# Reading a minibinder interface on an archaeal methyltransferase

The starting design is a 92-residue minibinder with four helices, set against an archaeal putative ribosomal RNA large subunit methyltransferase H. All structures and binding effects here are computed predictions, however plausible they look.

Target sequence: MGSLLFEVAFAFFPNGHHPMEIRWKDWFMVLSIRQRIEEAHSGVHGMGRFTVHAHGVPKEKAMRELIEMYGRRIKARGISIEFHSAKLEPDAYVDRLLTKRGNLILLDEGGEQDDSVAFAKRFEHWQLASDGVHFAIGPAEGWPDHLGLANLQRLSLSCMTFPHELATVLLVEQLYRATEIQRGSGYHKA

Starting design: SVFRQIKEELRQLVQGLQRFVADALRKERDPKVRKQLRHLQRLLGMRAEMVEEAQENADDLGRVLQNIERIFMMIANNPALRKLAEEFQAAQ

Folding the sequences together gives this model.
């Protein structure tokens, strides 16, 4: 039972190394705490919450308006947007992202690419995650060399490079499109 | 209560990891590994604050636990840090 919960909690770490391989005694305390929290948390799981994180509020009016438009459409569908202070240094922005509960997925041009239909299928899979999902847009200067980023999943919207404000617009639009594909609406046309 | 006990145990986990990092920083000479240990030290400081600020309920303590679990995973998946952790555990 604890082993199954352990595997589910860490199923998306592709490097495959677990603290159990170190024989770290404190890890058994982690497993014990996990079990007690899950027993106490008998309420509804899997609220399906998604958060898009960006470094800095959009400066361009057109970008801000598009983000707000798509943001309003998807908020009722469990997708929110969080803007972090532009004054945060890149390492500090990463530190804050690493405090979030749930899966953290980085937007990175070298990450996995999908067409819109494939992305919608991955979105469906992410909706099953009980702890929620976070997408993070990198700072304008790019992701820093930070220990906490090494084993995170990476998503690419395109092999091309986009300014971070436009990348935010594109991600939010693709999330909206994914929800429309799920609803069977005519928004997505081949 | 169960949640007060869990909060105390989370505090102990962070303190144990802080002791590991402090011991590793005293011994490690490689500048690249020392930089990683200082990053880890900063992240642990944030976790200590999260523990103290956490409300005593399943949701908030679960969030704190997951962030501590991330620290263990970072160590396990970094060869230099994994080796240091193995040596630390063997010396205990």
């Amino acid at each position: 039972m604890g082993s199954l919960l352990f595997e589910v909690a860490f199923a998306f770490f592709p490097n495959g190394h677990h603290p159990m391989e170190i024989r770290w005694k404190d890890w058994f305390m982690v497993l014990s705490i996990r079990q007690r929290i899950e027993e106490a948390h008998s309420g509804v799981h899997g609220m399906g919450r998604f958060t898009v994180h960006a470094h800095g509020v959009p400066k361009e009016k057109a970008m801000r308006e598009l983000i707000e438009m798509y943001g309003r459409r998807i908020k009722a569908r469990g997708i929110s947007i969080e803007f972090h202070s532009a004054k945060l240094e890149p390492d500090a922005y990463v530190d804050r992202l690493l405090t979030k509960r749930g899966n953290l997925i980085l937007l990175d041009e070298g990450g996995e690419q999908d067409d819109s239909v494939a992305f919608a299928k991955r979105f469906e899979h992410w909706q099953l995650a009980s702890d929620g999902v976070h997408f993070a847009i990198g700072p304008a200067e790019g992701w820093p060399d930070h220990l906490g980023l090494a084993n995170l999943q990476r998503l690419s919207l395109s092999c091309m490079t986009f300014p971070h404000e436009l990348a935010t617009v594109l991600l939010v639009e693709q999330l909206y499109r994914a929800t429309e594909i799920q609803r069977g609406s005519g928004y997505h046309k081949a | 209560s169960v949640f007060r006990q869990i909060k105390e145990e989370l505090r102990q986990l962070v303190q144990g990891l802080q002791r590991f990092v402090a011991d590793a920083l005293r011994k490690e000479r490689d500048p690249k590994v020392r930089k990683q240990l200082r990053h880890l030290q900063r992240l642990l400081g944030m976790r200590a604050e999260m523990v103290e600020e956490a409300q005593e309920n399943a949701d908030d303590l679960g969030r704190v636990l997951q962030n501590i679990e991330r620290i263990f995973m970072m160590i396990a998946n970094n060869p230099a840090l994994r080796k240091l952790a193995e040596e630390f555990q063997a010396a205990q």

Binder helix 1 lies along the target helix bearing Ile33, and helix 2 meets target Asp95 and Leu147. Helix 3 runs across the site, past the target's Leu98–Gly102 stretch, while helix 4 reaches target Trp24. Each candidate edits the best design so far, called the reference, and is compared with it.

## Around the rim of the site

Asn77Ser shortens a helix 3 residue that hydrogen-bonds to the backbone of target His17 and touches target Asn151. Predicted binding is essentially unchanged. Serine gives up His17 but hydrogen-bonds to Asn151, perhaps an even trade.

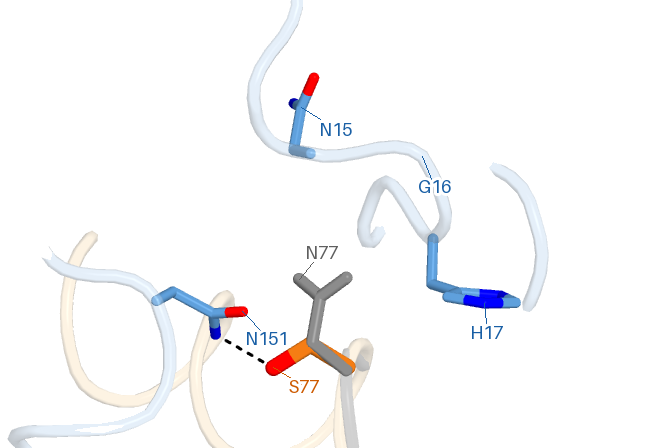
Asn77Ser beside target His17 and Asn151, with the old side chain gray, the new one orange and target residues blue. Only one of the repeated predictions is pictured each time, with dashes for its possible hydrogen bonds; the text goes by what most predictions agree on, which may be fewer bonds.

Leu13Phe enlarges a helix 1 side chain resting on target Asp26, Met29 and Val30. The candidate matches the reference in silico. The ring keeps Asp26 and Val30 but leaves Met29, so the extra bulk apparently adds little.

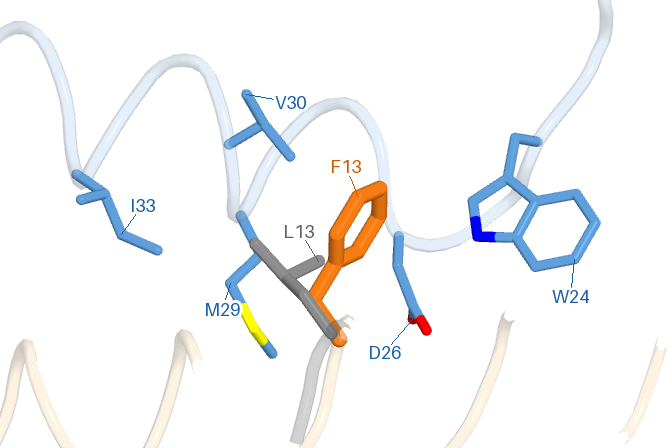
Leu13Phe near target Asp26, Met29 and Val30.

Leu10Ala and Asn78Arg come together, changing a contact with target Ile33 and a loop contact with target Leu147. The pair is predicted to impair binding. The model cannot place this binder reliably, so neither the lost nonpolar surface nor the added charge can be singled out.

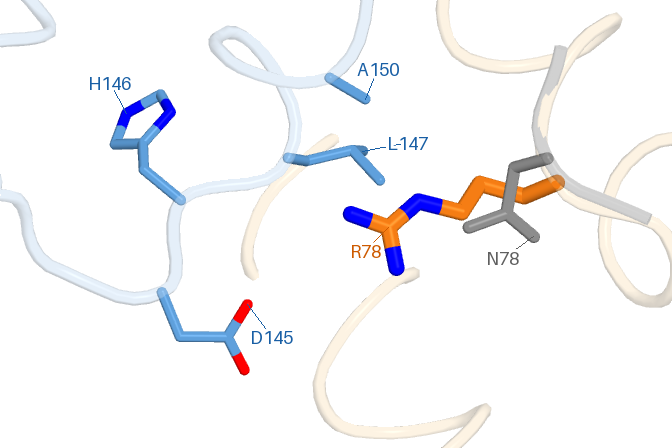
Asn78Arg near target His146 and Leu147.

Gln89Asn trims a helix 4 residue lying against target Trp24. By the model, binding is about as likely as before. Asparagine instead hydrogen-bonds to the backbone of target Ile22, which may offset the lost packing.

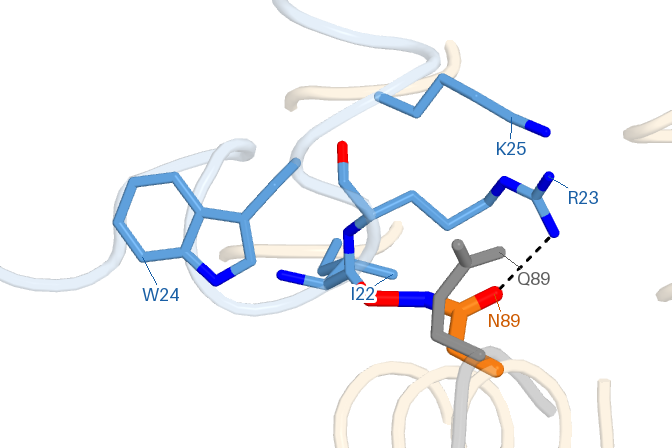
Gln89Asn near target Ile22 and Trp24.

Arg42Lys alters the helix 2 residue that forms a salt bridge with target Asp95. The prediction holds steady. Lysine preserves the bridge, suggesting that either positive group serves.

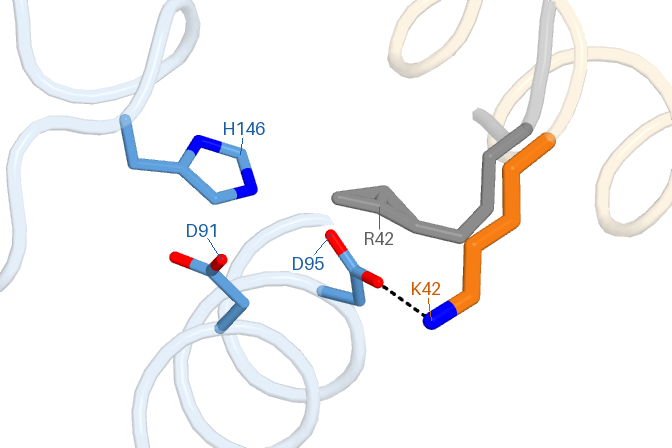
Arg42Lys beside target Asp95.

Asn77Gln lengthens the amide that meets target His17 and Asn151. Again, predicted binding hardly moves. Like serine, glutamine hydrogen-bonds to Asn151, so the His17 bond looks replaceable.

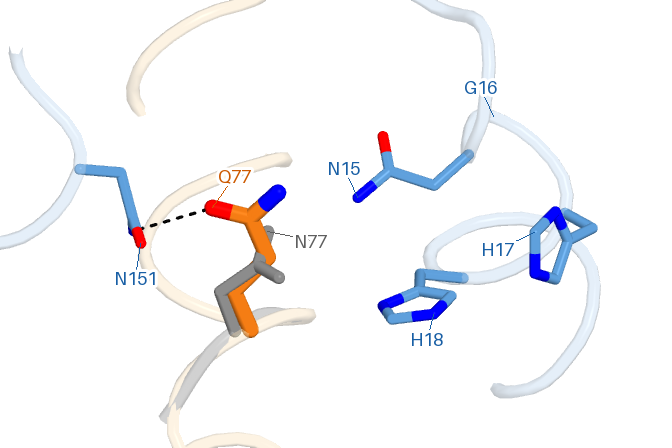
Asn77Gln near target His17 and Asn151.

## The loop around target Trp24

Phe20Tyr adds a hydroxyl to a helix 1 ring with no consistent target contact. This candidate underperforms in silico. No dependable placement emerges, leaving no contacts to explain why, although a polar group might disturb packing within the binder.

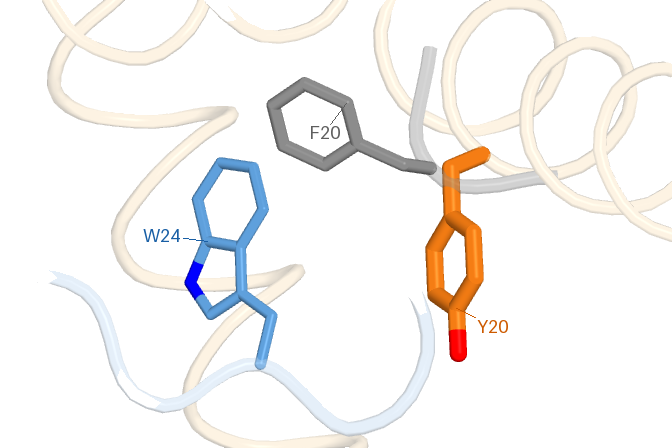
Phe20Tyr near target Trp24.

Phe72Lys replaces a helix 3 ring touching target Pro19, Trp24, Asp26, Trp27 and Val30, while Asn77Gly removes the side chain by target His17 and Asn151. Together they leave predicted binding about level. Lysine stays against Trp24 and forms a salt bridge with Asp26, possibly compensating for the ring; glycine only grazes Asn151.

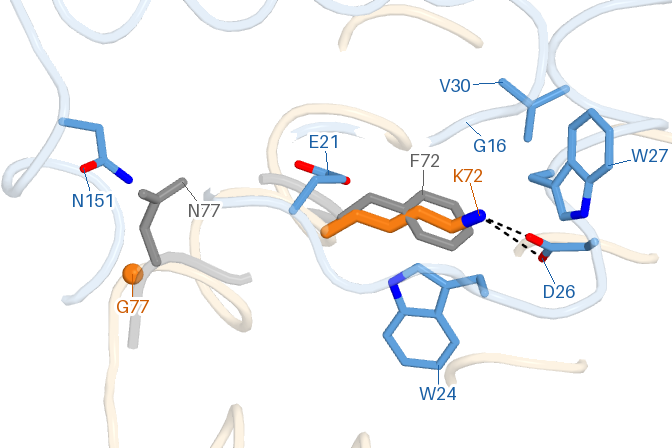
Phe72Lys and Asn77Gly with target Trp24, Asp26 and Asn151.

Asp59Gly and Ala76Tyr also change helix 3. The aspartate hydrogen-bonds to target His41 and, through its backbone, to target Arg101; the alanine touches target Pro19. The candidate is predicted to bind more tightly and becomes the reference, carrying both edits forward. Glycine keeps only the backbone bond. Tyrosine lies against target Met20 and Ile22 and hydrogen-bonds to the backbone of target Arg23. A large ring with a polar tip plausibly suits this loop, but neither edit is tested alone.

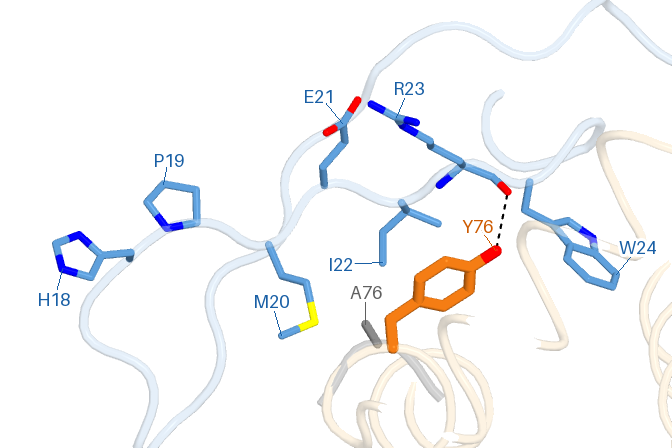
Ala76Tyr beside target Met20, Ile22 and Arg23.

## Side chains along helices 1 to 3

Leu40Asn and Leu43Lys make two helix 2 leucines polar. They lie against target Leu147 and Asp95, respectively. The result is far less likely to bind, by the model. Neither new residue holds a contact, the binder shifts, and its Arg42 loses the salt bridge to Asp95. This face probably needs nonpolar packing, though each edit's share is unknown.

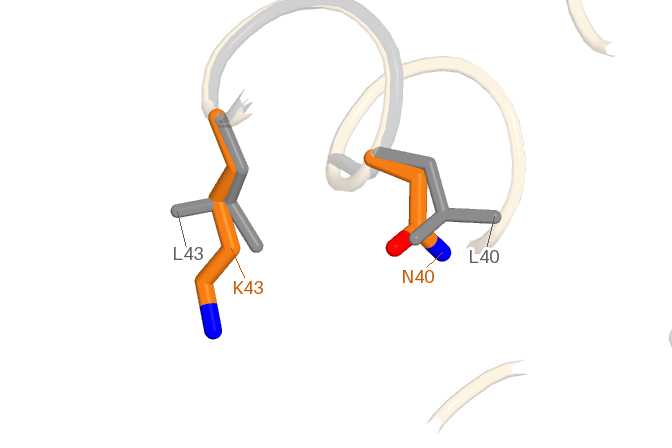
Leu40Asn and Leu43Lys, with the old binder laid onto the new pose and no target residue close enough to draw.

Glu9Asp shortens a helix 1 acid that rests on target Met29 and Ile33 and pairs with target Arg36. Binding is predicted to be weaker. Aspartate retains these contacts, so they do not explain the decline. Glutamate's longer reach may permit a better fit, since binder Tyr76 also loses touch with target Met20.

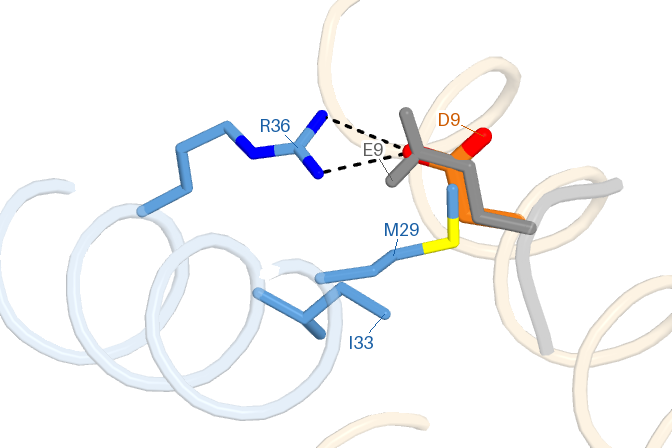
Glu9Asp with target Met29, Ile33 and Arg36.

Arg70Tyr replaces a helix 3 side chain that hydrogen-bonds to the backbone of target Leu98, Lys100 and Gly102. The candidate underperforms the reference in silico. Only the Gly102 bond survives. Arginine can donate to several backbone carbonyls at once, an arrangement that a single hydroxyl is unlikely to reproduce.

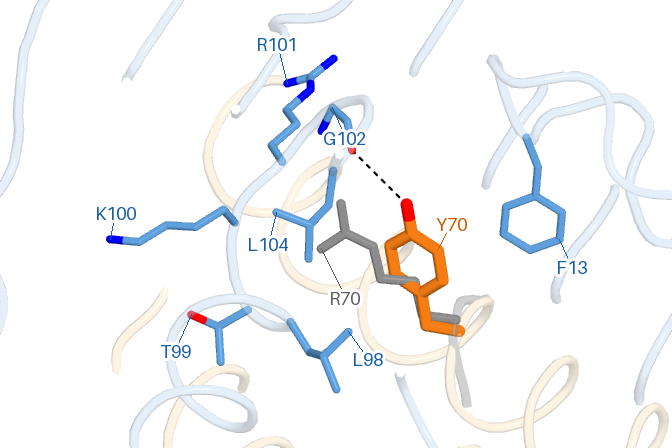
Arg70Tyr beside target Leu98, Lys100 and Gly102.

His39Gln changes a helix 2 residue that leans on target His146. This edit is predicted to improve binding greatly and joins the reference. Glutamine hydrogen-bonds to the backbone of target Asp145 and Leu147. Its flexible amide, both donor and acceptor, probably matches this loop better than a rigid ring does.

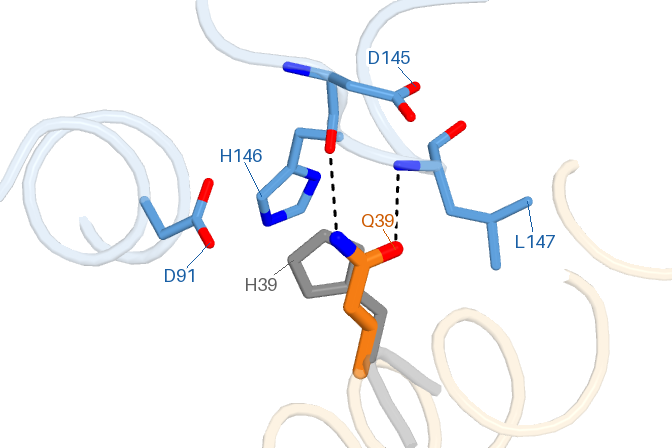
His39Gln beside target Asp145, His146 and Leu147.

Arg63His edits a helix 3 residue that now hydrogen-bonds to the backbone of target Thr99 and lies against target Arg101. The candidate outperforms the reference in silico and replaces it. Histidine keeps both interactions, so the local contacts offer no explanation. Removing a positive charge beside target Lys100 and Arg101 may ease repulsion.

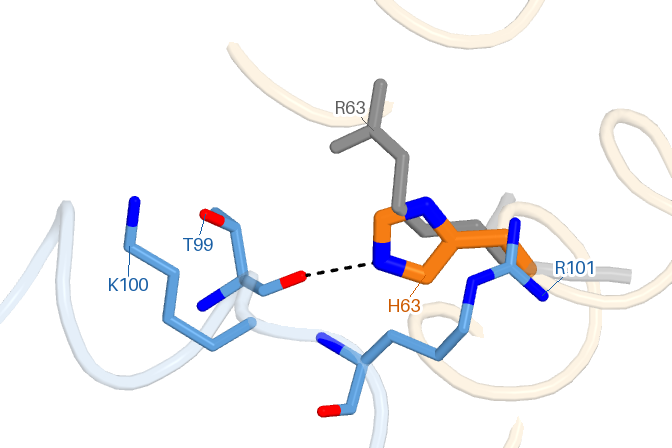
Arg63His near target Thr99, Lys100 and Arg101.

## The target helix around Ile33

Leu10Ile moves the branch point of a side chain touching target Ile33. The model finds no appreciable difference in binding. Isoleucine maintains the contact, presumably because its size and nonpolar character are so similar.

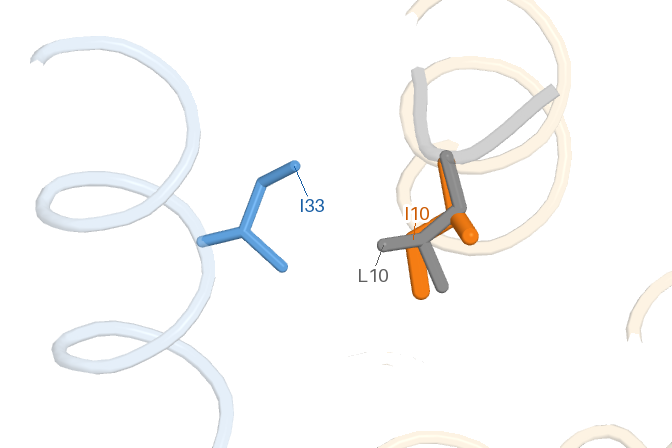
Leu10Ile beside target Ile33.

Glu9Phe puts a ring in place of the acid that touches target Met29 and Ile33 and pairs with target Arg36. The candidate is predicted to bind more weakly. The binder shifts, with the ring meeting target Phe13 and other helix 1 contacts falling away. Given the aspartate result, both charge and length seem to matter here.

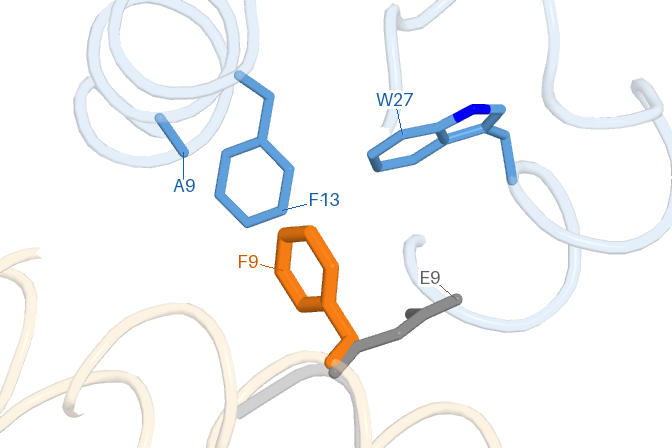
Glu9Phe near target Ala9, Phe13 and Trp27, with the old binder laid onto the new pose.

Ile6Ala shrinks a contact with target Ile33, Arg36 and Ile37, while Phe72Pro replaces the ring now against target Trp24 and Trp27. Together they are predicted to impair binding severely. Alanine only brushes Ile33, and proline keeps just Trp27. Lysine was tolerated at position 72 in an earlier pair, so lost packing at position 6 or proline's disruption of helix 3 is a likelier cause than the missing ring alone.

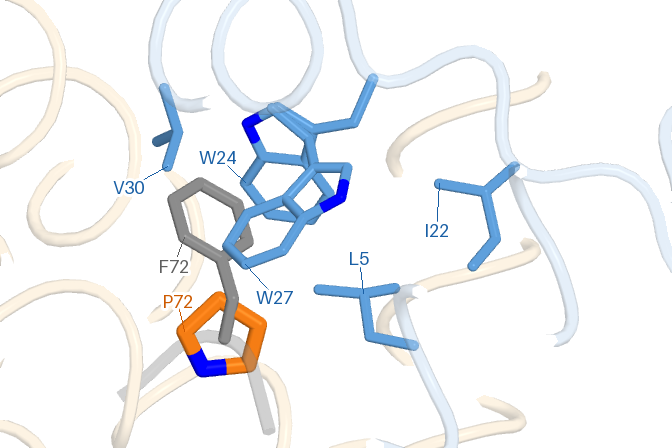
Phe72Pro near target Trp24 and Trp27.

## The interface as a whole

The best design carries His39Gln, Asp59Gly, Arg63His and Ala76Tyr. It far outperforms the starting design in silico, with a confidently predicted interface.

Final design: SVFRQIKEELRQLVQGLQRFVADALRKERDPKVRKQLRQLQRLLGMRAEMVEEAQENAGDLGHVLQNIERIFMMIYNNPALRKLAEEFQAAQ

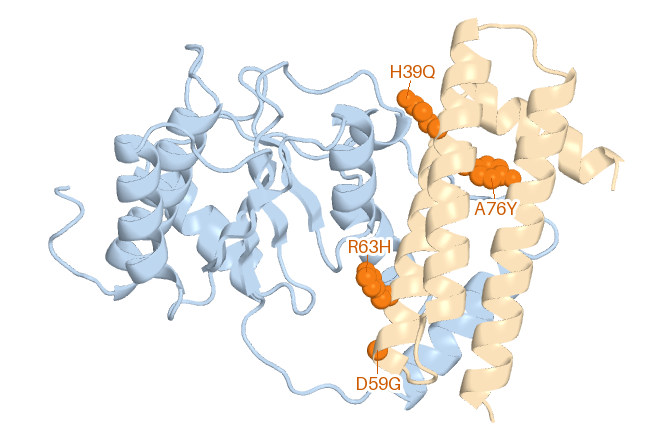
The final complex, with the target pale blue, the binder pale orange and side chains that differ from the start as orange spheres.

The predictions favor a binder that hydrogen-bonds to the target's loop backbones: glutamine at position 39 for target Asp145 and Leu147, and arginine at 70 for the target's Leu98–Gly102 stretch. They prefer histidine to arginine at 63, beside target Arg101, and a full-length glutamate at 9, facing target Arg36. Tyrosine at 76 and glycine at 59 are favored as a pair.

Nonpolar side chains appear to support these polar contacts: isoleucine at binder position 6 and leucine or isoleucine at 10 against target Ile33, and leucines at 40 and 43 on helix 2. The evidence for their importance comes from paired edits. Binder positions 13, 42, 77 and 89 tolerate the replacements tried.

The predictions disfavor tyrosine at 20 or 70 and aspartate or phenylalanine at 9. They also argue against making both helix 2 leucines polar, and against combining alanine at 6 with proline at 72 or alanine at 10 with arginine at 78.